# Fitting a two-helix minibinder to a sugar ABC transporter permease

The binder covers a largely hydrophobic stretch of a sugar ABC transporter permease protein from Cyanobacteriota, where strands lie between helices and charged side chains line the edges. The binder has 67 residues and meets this surface with two helices.

Target sequence: MSFESNVKLTIALINLDLDAEEQELEARNLLREVKDLDVESAELVAVTETPEGSKSIGGFLVGVLQTEVSLANFKQLLGFLRDRLSNKSIELEVEANGKKLKVKASSQQELVMAIEQAQKFIEGS

Starting binder: SSEEEEKAELRRQLRELDEAQRRLQRLYDEAQANGTPEQQEFGITAKIALDFLIELRMEKVRRKLAQ

In silico complex, binder last:
């Protein structure tokens, strides 16, 4: 396979100072800004029923969007997210080549666990 | 004091984040040197994503220390 991989990101806004409606508005504003970048796609995450521990408004998870971007543009997207979301808590799930790396910025322990997951794949799972 | 204890904890967090970033760099280097093409590509993706999150958290901790 000689094609360059796309990276799928699931971005969840974790902000304890906002209620569900405010978080949904922030996600829609972020979606609009992300669509102006050089991404392959961006959308709110649709649901058919609300998962346990999650909230939904209008058939979408509150504060959660998904975007797909080429590997070449992945660093640019993260740079934008860093600048836009520097004062907010976010969770990322990153998927490439069918492998998922779920990372939370709110916990150093979860960052260490994510590094361990990456290590297992790299060492030949 | 409570303020001194808080700042000491924040400095400890920065040291742990720096250690995590060094570990990530070593993992990436190993993948590039010895990995299959798939492992090399995953290593690039993981390094970019995890560096981003580690740096974001370090920035938050540094802001609290500057207060």
């Amino acid at each position: 396979m000689s094609f360059e991989s796309n990276v799928k990101l699931t971005i969840a806004l974790i902000n304890l100072d906002l209620d569900a409606e405010e978080q949904e508005l922030e996600a829609r504003n972020l979606l609009r800004e992300v669509k102006d970048l050089d991404v392959e796609s961006a959308e709110l995450v649709a649901v058919t029923e609300t998962p346990e521990g999650s909230k939904s408004i209008g058939g979408f998870l509150v504060g959660v969007l998904q975007t797909e971007v080429s590997l070449a543009n992945f660093k640019q997207l993260l740079g934008f997210l860093r600048d836009r979301l520097s004062n907010k808590s976010i969770e990322l799930e990153v998927e490439a080549n069918g492998k998922k790396l779920k990372v939370k910025a709110s916990s150093q322990q979860e960052l260490v666990m994510a590094i361990e997951q990456a290590q297992k794949f790299i060492e030949g799972s | 004091s409570s303020e001194e204890e808080e700042k000491a904890e924040l400095r400890r967090q920065l040291r742990e984040l720096d250690e995590a970033q060094r570990r990530l760099q070593r993992l990436y280097d190993e993948a590039q040197a010895n990995g299959t093409p798939e492992q090399q590509e995953f290593g690039i993706t993981a390094k970019i994503a995890l560096d981003f999150l580690i740096e974001l958290r370090m920035e938050k901790v540094r802001r609290k220390l500057a207060q």

Structures and outcomes alike are computed rather than measured, so each change in binding reflects how a variant's predicted interface is rated. Each variant is built on and compared with the baseline, the best design so far. Replacements always refer to the binder.

## 1. E16D, A49R, L56W

With E16D, A49R and L56W, the variant scores below the baseline. In the starting design, E16 hydrogen-bonds to target Q108, while A49 and L56 rest against target F74 and I90. The variant has no reliable pose. Two much larger side chains may crowd the hydrophobic face of helix 2, but their effects cannot be separated.

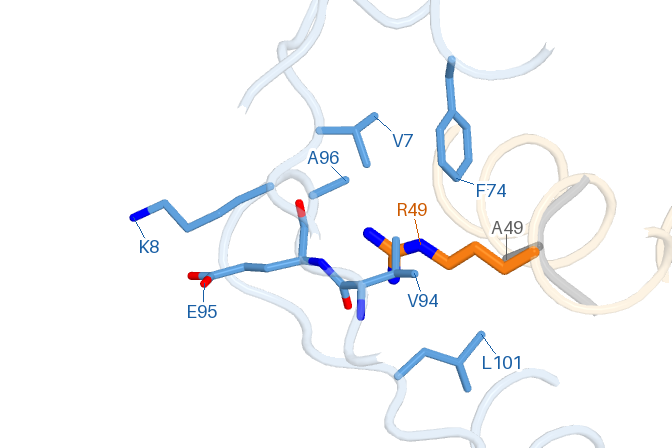
A49R overlaid on the baseline pose near target V7, F74, V94 and L101, with the old side chain gray, the new one orange and target residues blue. Throughout, dashed lines are the polar contacts of just the one model drawn; the discussion ignores those that don't recur across predictions.

## 2. L27H, R63D

L27H and R63D leave the ranking essentially unchanged. On helix 1, L27 lies against target A118, Q119 and I122; histidine keeps only Q119, adding a hydrogen bond to it. On helix 2, D63 loses the arginine's hydrogen bonds to target S86. Either both sites are tolerant or the effects cancel. The baseline stays.

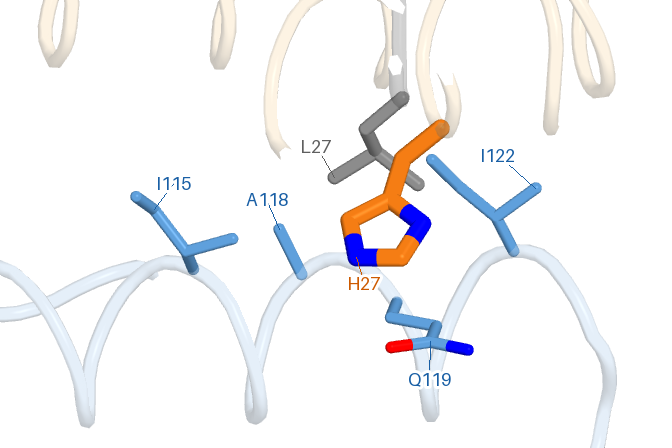
L27H beside target I115, A118, Q119 and I122.

## 3. A49H, F52R, E55Y

The modelled interface deteriorates with A49H, F52R and E55Y, and no dependable pose emerges. Baseline F52 nestles among target L78, L81, R82, I90 and L92, and E55 forms a salt bridge with R82. Putting a positive charge near R82 while removing an acidic partner is a plausible cause, as is the added bulk by target F74.

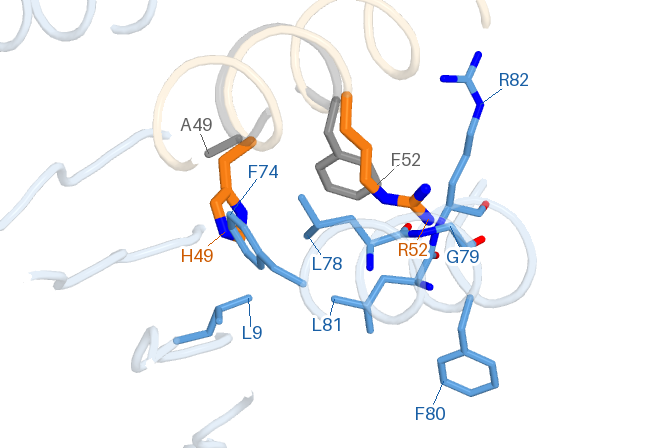
F52R and A49H overlaid on the baseline pose near target F74, L78, L81 and R82.

## 4. L53R

L53R alone is computed to be unfavorable. The leucine sits in the middle of the interface against target L92, V103 and L111, and the arginine variant cannot be placed with confidence. This nonpolar patch probably offers nothing to offset the cost of burying a charge.

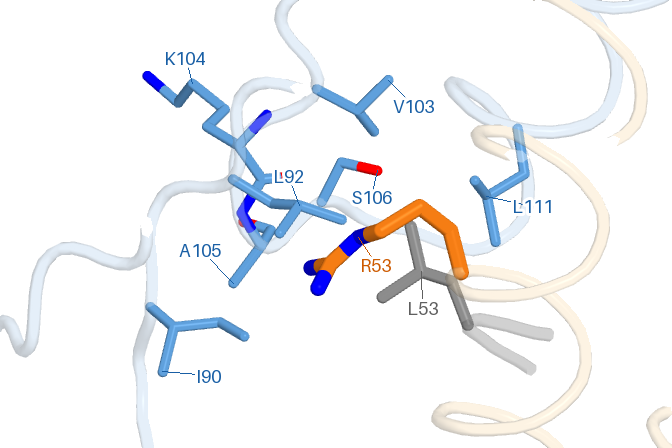
L53R among target I90, L92, V103 and L111.

## 5. A49S, F52D

Combining A49S and F52D ranks lower, with an uncertain pose. Serine adds a hydroxyl beside target F74, and aspartate replaces the ring that lies against target L78, L81 and L92. An acid might seem to suit nearby R82, but the lost hydrophobic packing probably matters more.

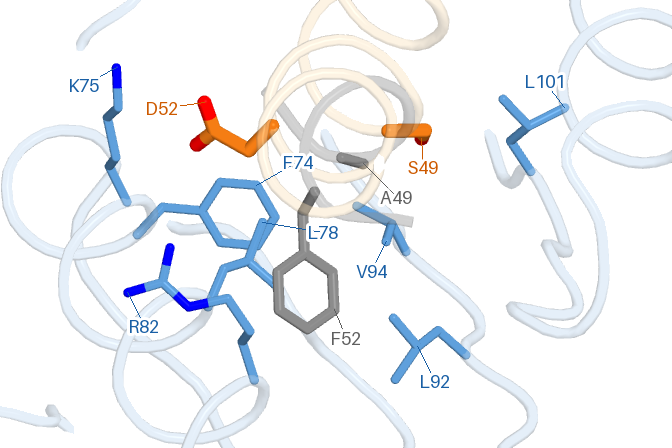
F52D and A49S near target F74, L78, R82 and L92.

## 6. E30R, T45I

With E30R and T45I, the modelled interface improves greatly. On helix 1, E30 has no lasting target contact, whereas R30 forms a salt bridge with target E123. On helix 2, I45 keeps the threonine's contacts with target V7 and F74 and adds L71, trading a hydroxyl for hydrocarbon in a nonpolar pocket. Either replacement could drive the gain, and both enter the baseline.

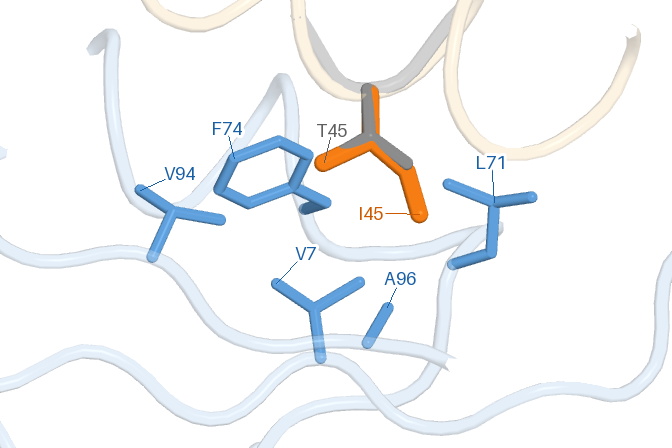
T45I among target V7, L71, F74, V94 and A96.

## 7. F42L

F42L scores above the baseline and is kept. Leucine retains the ring's contacts with target K99, F121 and I122 and also reaches A96. Nearby, binder I45 gains target F121, although R23 loses its polar links to target E116 and Q119. The smaller, branched side chain may let this end of helix 2 settle more snugly.

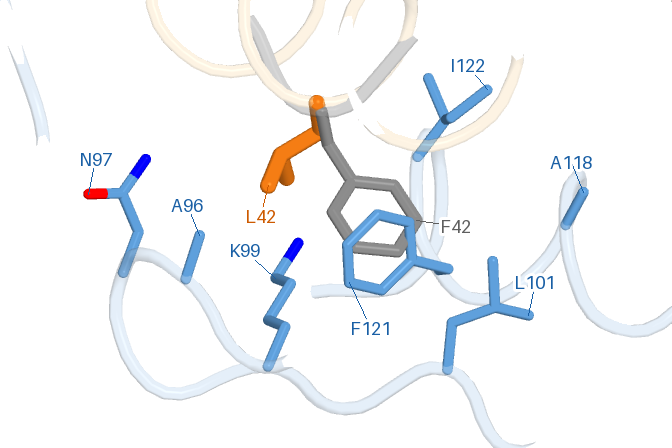
F42L beside target A96, K99, F121 and I122.

## 8. L24R, I44R, I48E

The variant carrying L24R, I44R and I48E ranks far lower. In the baseline, L24 contacts target I115, I44 grazes L71, and I48 lies against F74 and K75. None of the charged replacements holds a contact, the binder shifts, and its Q13 and E16 lose their hydrogen bonds to target Q108. Stripping three nonpolar side chains at once probably loosens the fit.

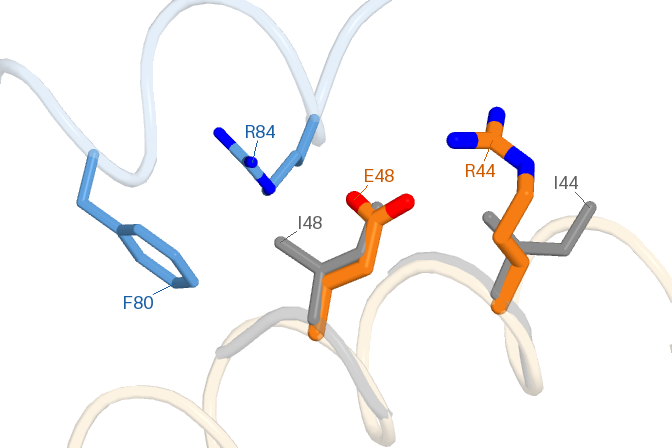
I48E and I44R near target F80 and R84, with the old binder overlaid on the new pose.

## 9. E55P, E59M

E55P with E59M is computed to be strongly unfavorable. Both glutamates form salt bridges with target R82 in the baseline, and the variant yields no trustworthy pose. Neither new residue can pair with that charge, and proline may also distort helix 2.

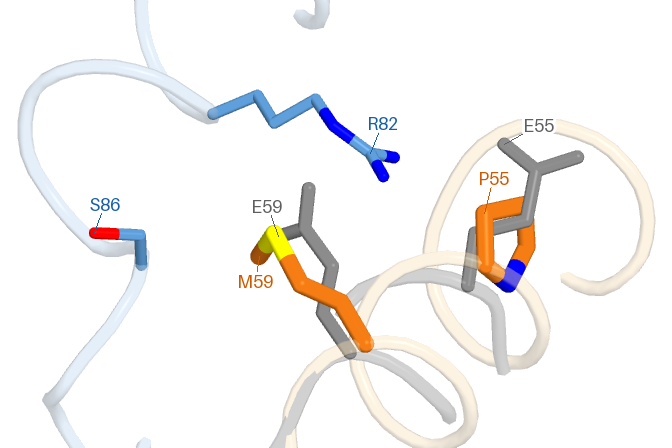
E59M and E55P overlaid on the baseline pose near target R82 and S86.

## 10. E16K, G43D, L56M

E16K, G43D and L56M together score far below the baseline, with no well-defined pose. Baseline E16 hydrogen-bonds to target Q108 and touches V112, G43 skims I122, and L56 rests on R82 and S86. Aspartate may not fit the space glycine leaves, though the charge reversal or the methionine could also contribute.

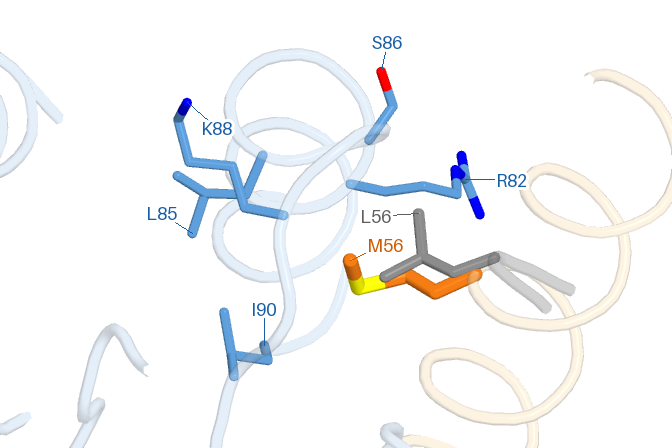
L56M near target R82, L85, S86 and I90.

## 11. L42Y, F52M

Under L42Y and F52M, the modelled interface deteriorates sharply. Y42 keeps target K99, F121 and I122 but loses A96, the contact that leucine adds over phenylalanine. M52 keeps target L78 and R82 but loses L81. These small losses only partly explain so large a drop; shape may matter at both sites, beyond hydrophobicity.

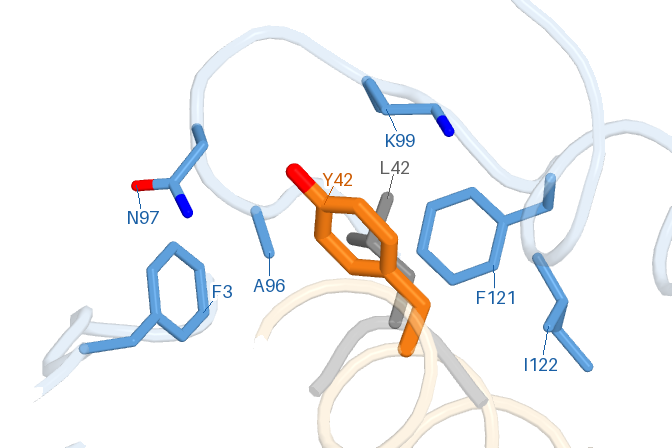
L42Y beside target A96, K99, F121 and I122.

## 12. I45N

I45N ranks lower than the baseline. Isoleucine fits against target V7, L71, F74, V94 and F121, all of which asparagine only brushes. A polar amide seems poorly suited to this pocket, which supports, without proving, a role for T45I in the gain of variant 6.

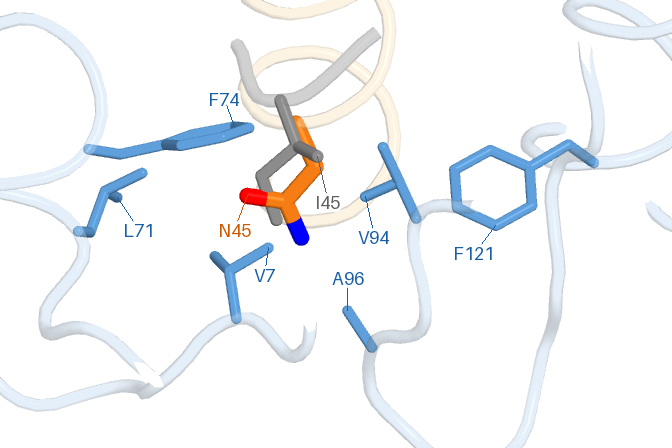
I45N among target V7, L71, F74, V94 and F121.

## 13. L17M, R23W, R63S

L17M, R23W and R63S are computed to be favorable, and all three join the baseline. M17 contacts target L111 where leucine touched Q108. W23 spreads across target V112, I115 and E116, whereas arginine reached only I115. S63 gives up a hydrogen bond to the backbone of target S86, and binder Q13 and E16 lose theirs to Q108. Broader hydrophobic coverage by helix 1 may outweigh these losses.

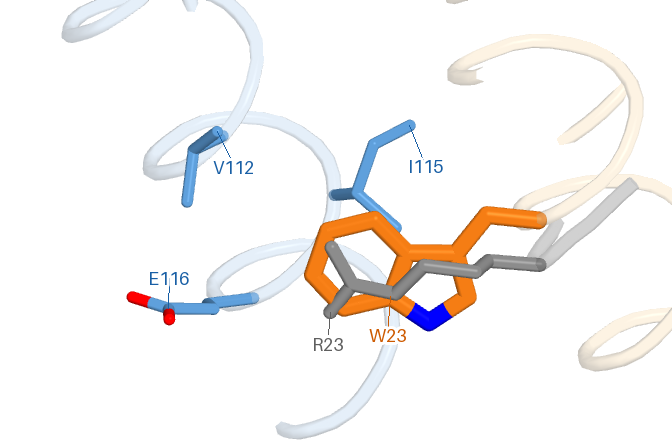
R23W beside target V112, I115 and E116.

## 14. E55K

On its own, E55K scores far below the baseline and leaves the binder's placement unresolved. The glutamate's salt bridge with target R82 cannot form with lysine, which brings a like charge instead. Repulsion may add to the cost of losing the pair.

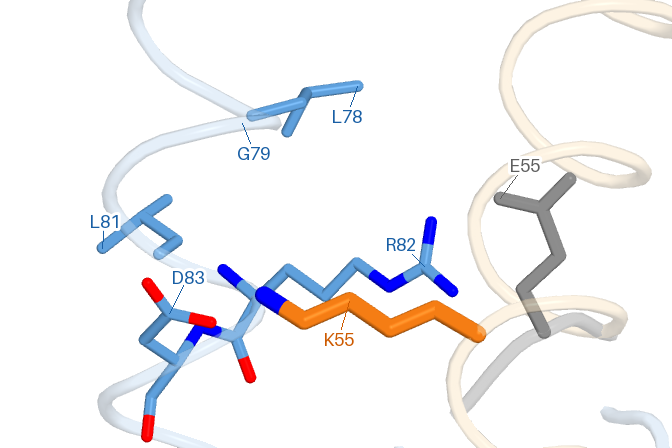
E55K overlaid on the baseline pose near target L78, R82 and D83.

## 15. M17F, A20G

With M17F and A20G, the variant scores about level with the baseline. F17 extends from target L111 to A105 and S107, while G20 only grazes L111 and I115, which alanine contacts well. Gain and loss may balance, and neither replacement is kept.

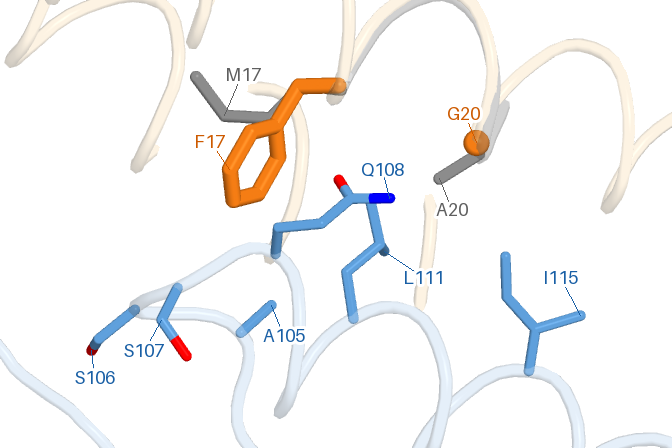
M17F and A20G near target A105, S107, L111 and I115.

## 16. E55D

E55D is computed to be highly unfavorable, and no convincing pose is found. Aspartate keeps the negative charge but is one methylene shorter than the glutamate that pairs with target R82, and it is a poorer helix former. Charge alone appears insufficient here; the salt bridge probably needs glutamate's reach.

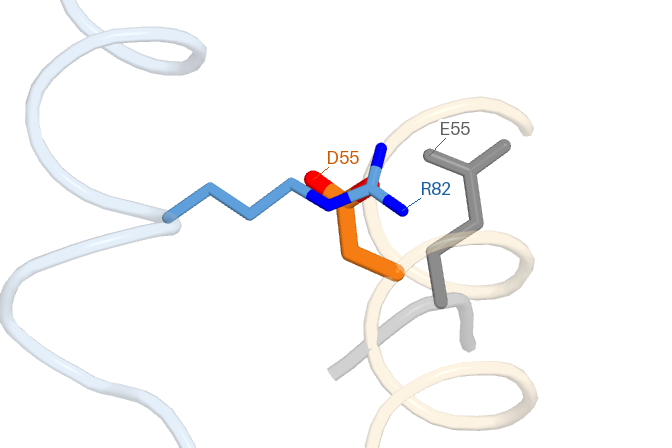
E55D overlaid on the baseline pose near target R82.

## What this target wants from a binder

The best design is variant 13, which carries L17M, R23W, E30R, F42L, T45I and R63S. It ranks far above the start, with a confidently predicted interface.

Final binder: SSEEEEKAELRRQLREMDEAQRWLQRLYDRAQANGTPEQQELGIIAKIALDFLIELRMEKVRSKLAQ

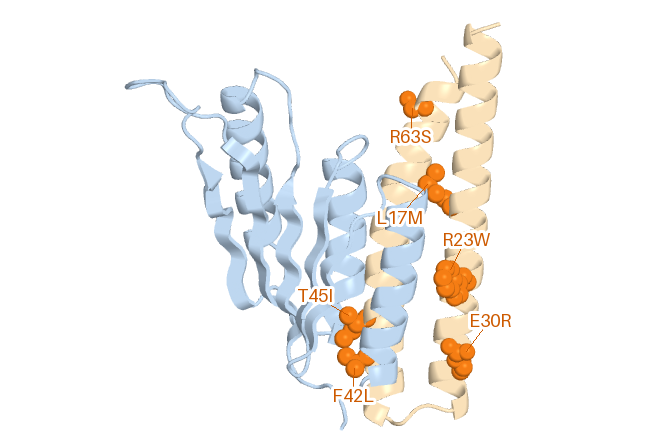
The final complex, with the target pale blue, the binder pale orange and side chains that differ from the start as orange spheres.

The predictions favor a hydrophobic face along binder helix 2. Leucine is preferred to phenylalanine at 42, by target F121 and I122. Isoleucine suits 45, by target V7, L71 and V94, and leucine suits 53, by I90 and V103. Binder I48 and F52 cover the target helix from F74 to L85, though they are tested only alongside other replacements. At the edge, position 55 favors glutamate specifically, paired with target R82, which binder E59 also engages.

On helix 1, the favored design lays M17, A20 and W23 over target L111, V112 and I115, and pairs R30 with target E123; their separate contributions are unresolved. Binder positions 17, 27 and 63 appear more forgiving.

The predictions argue against polar or charged side chains in the hydrophobic center, notably at 45 and 53, and against shortening or reversing the charge of E55. Every variant that alters A49 or F52 also ranks lower, so both are best left as they are.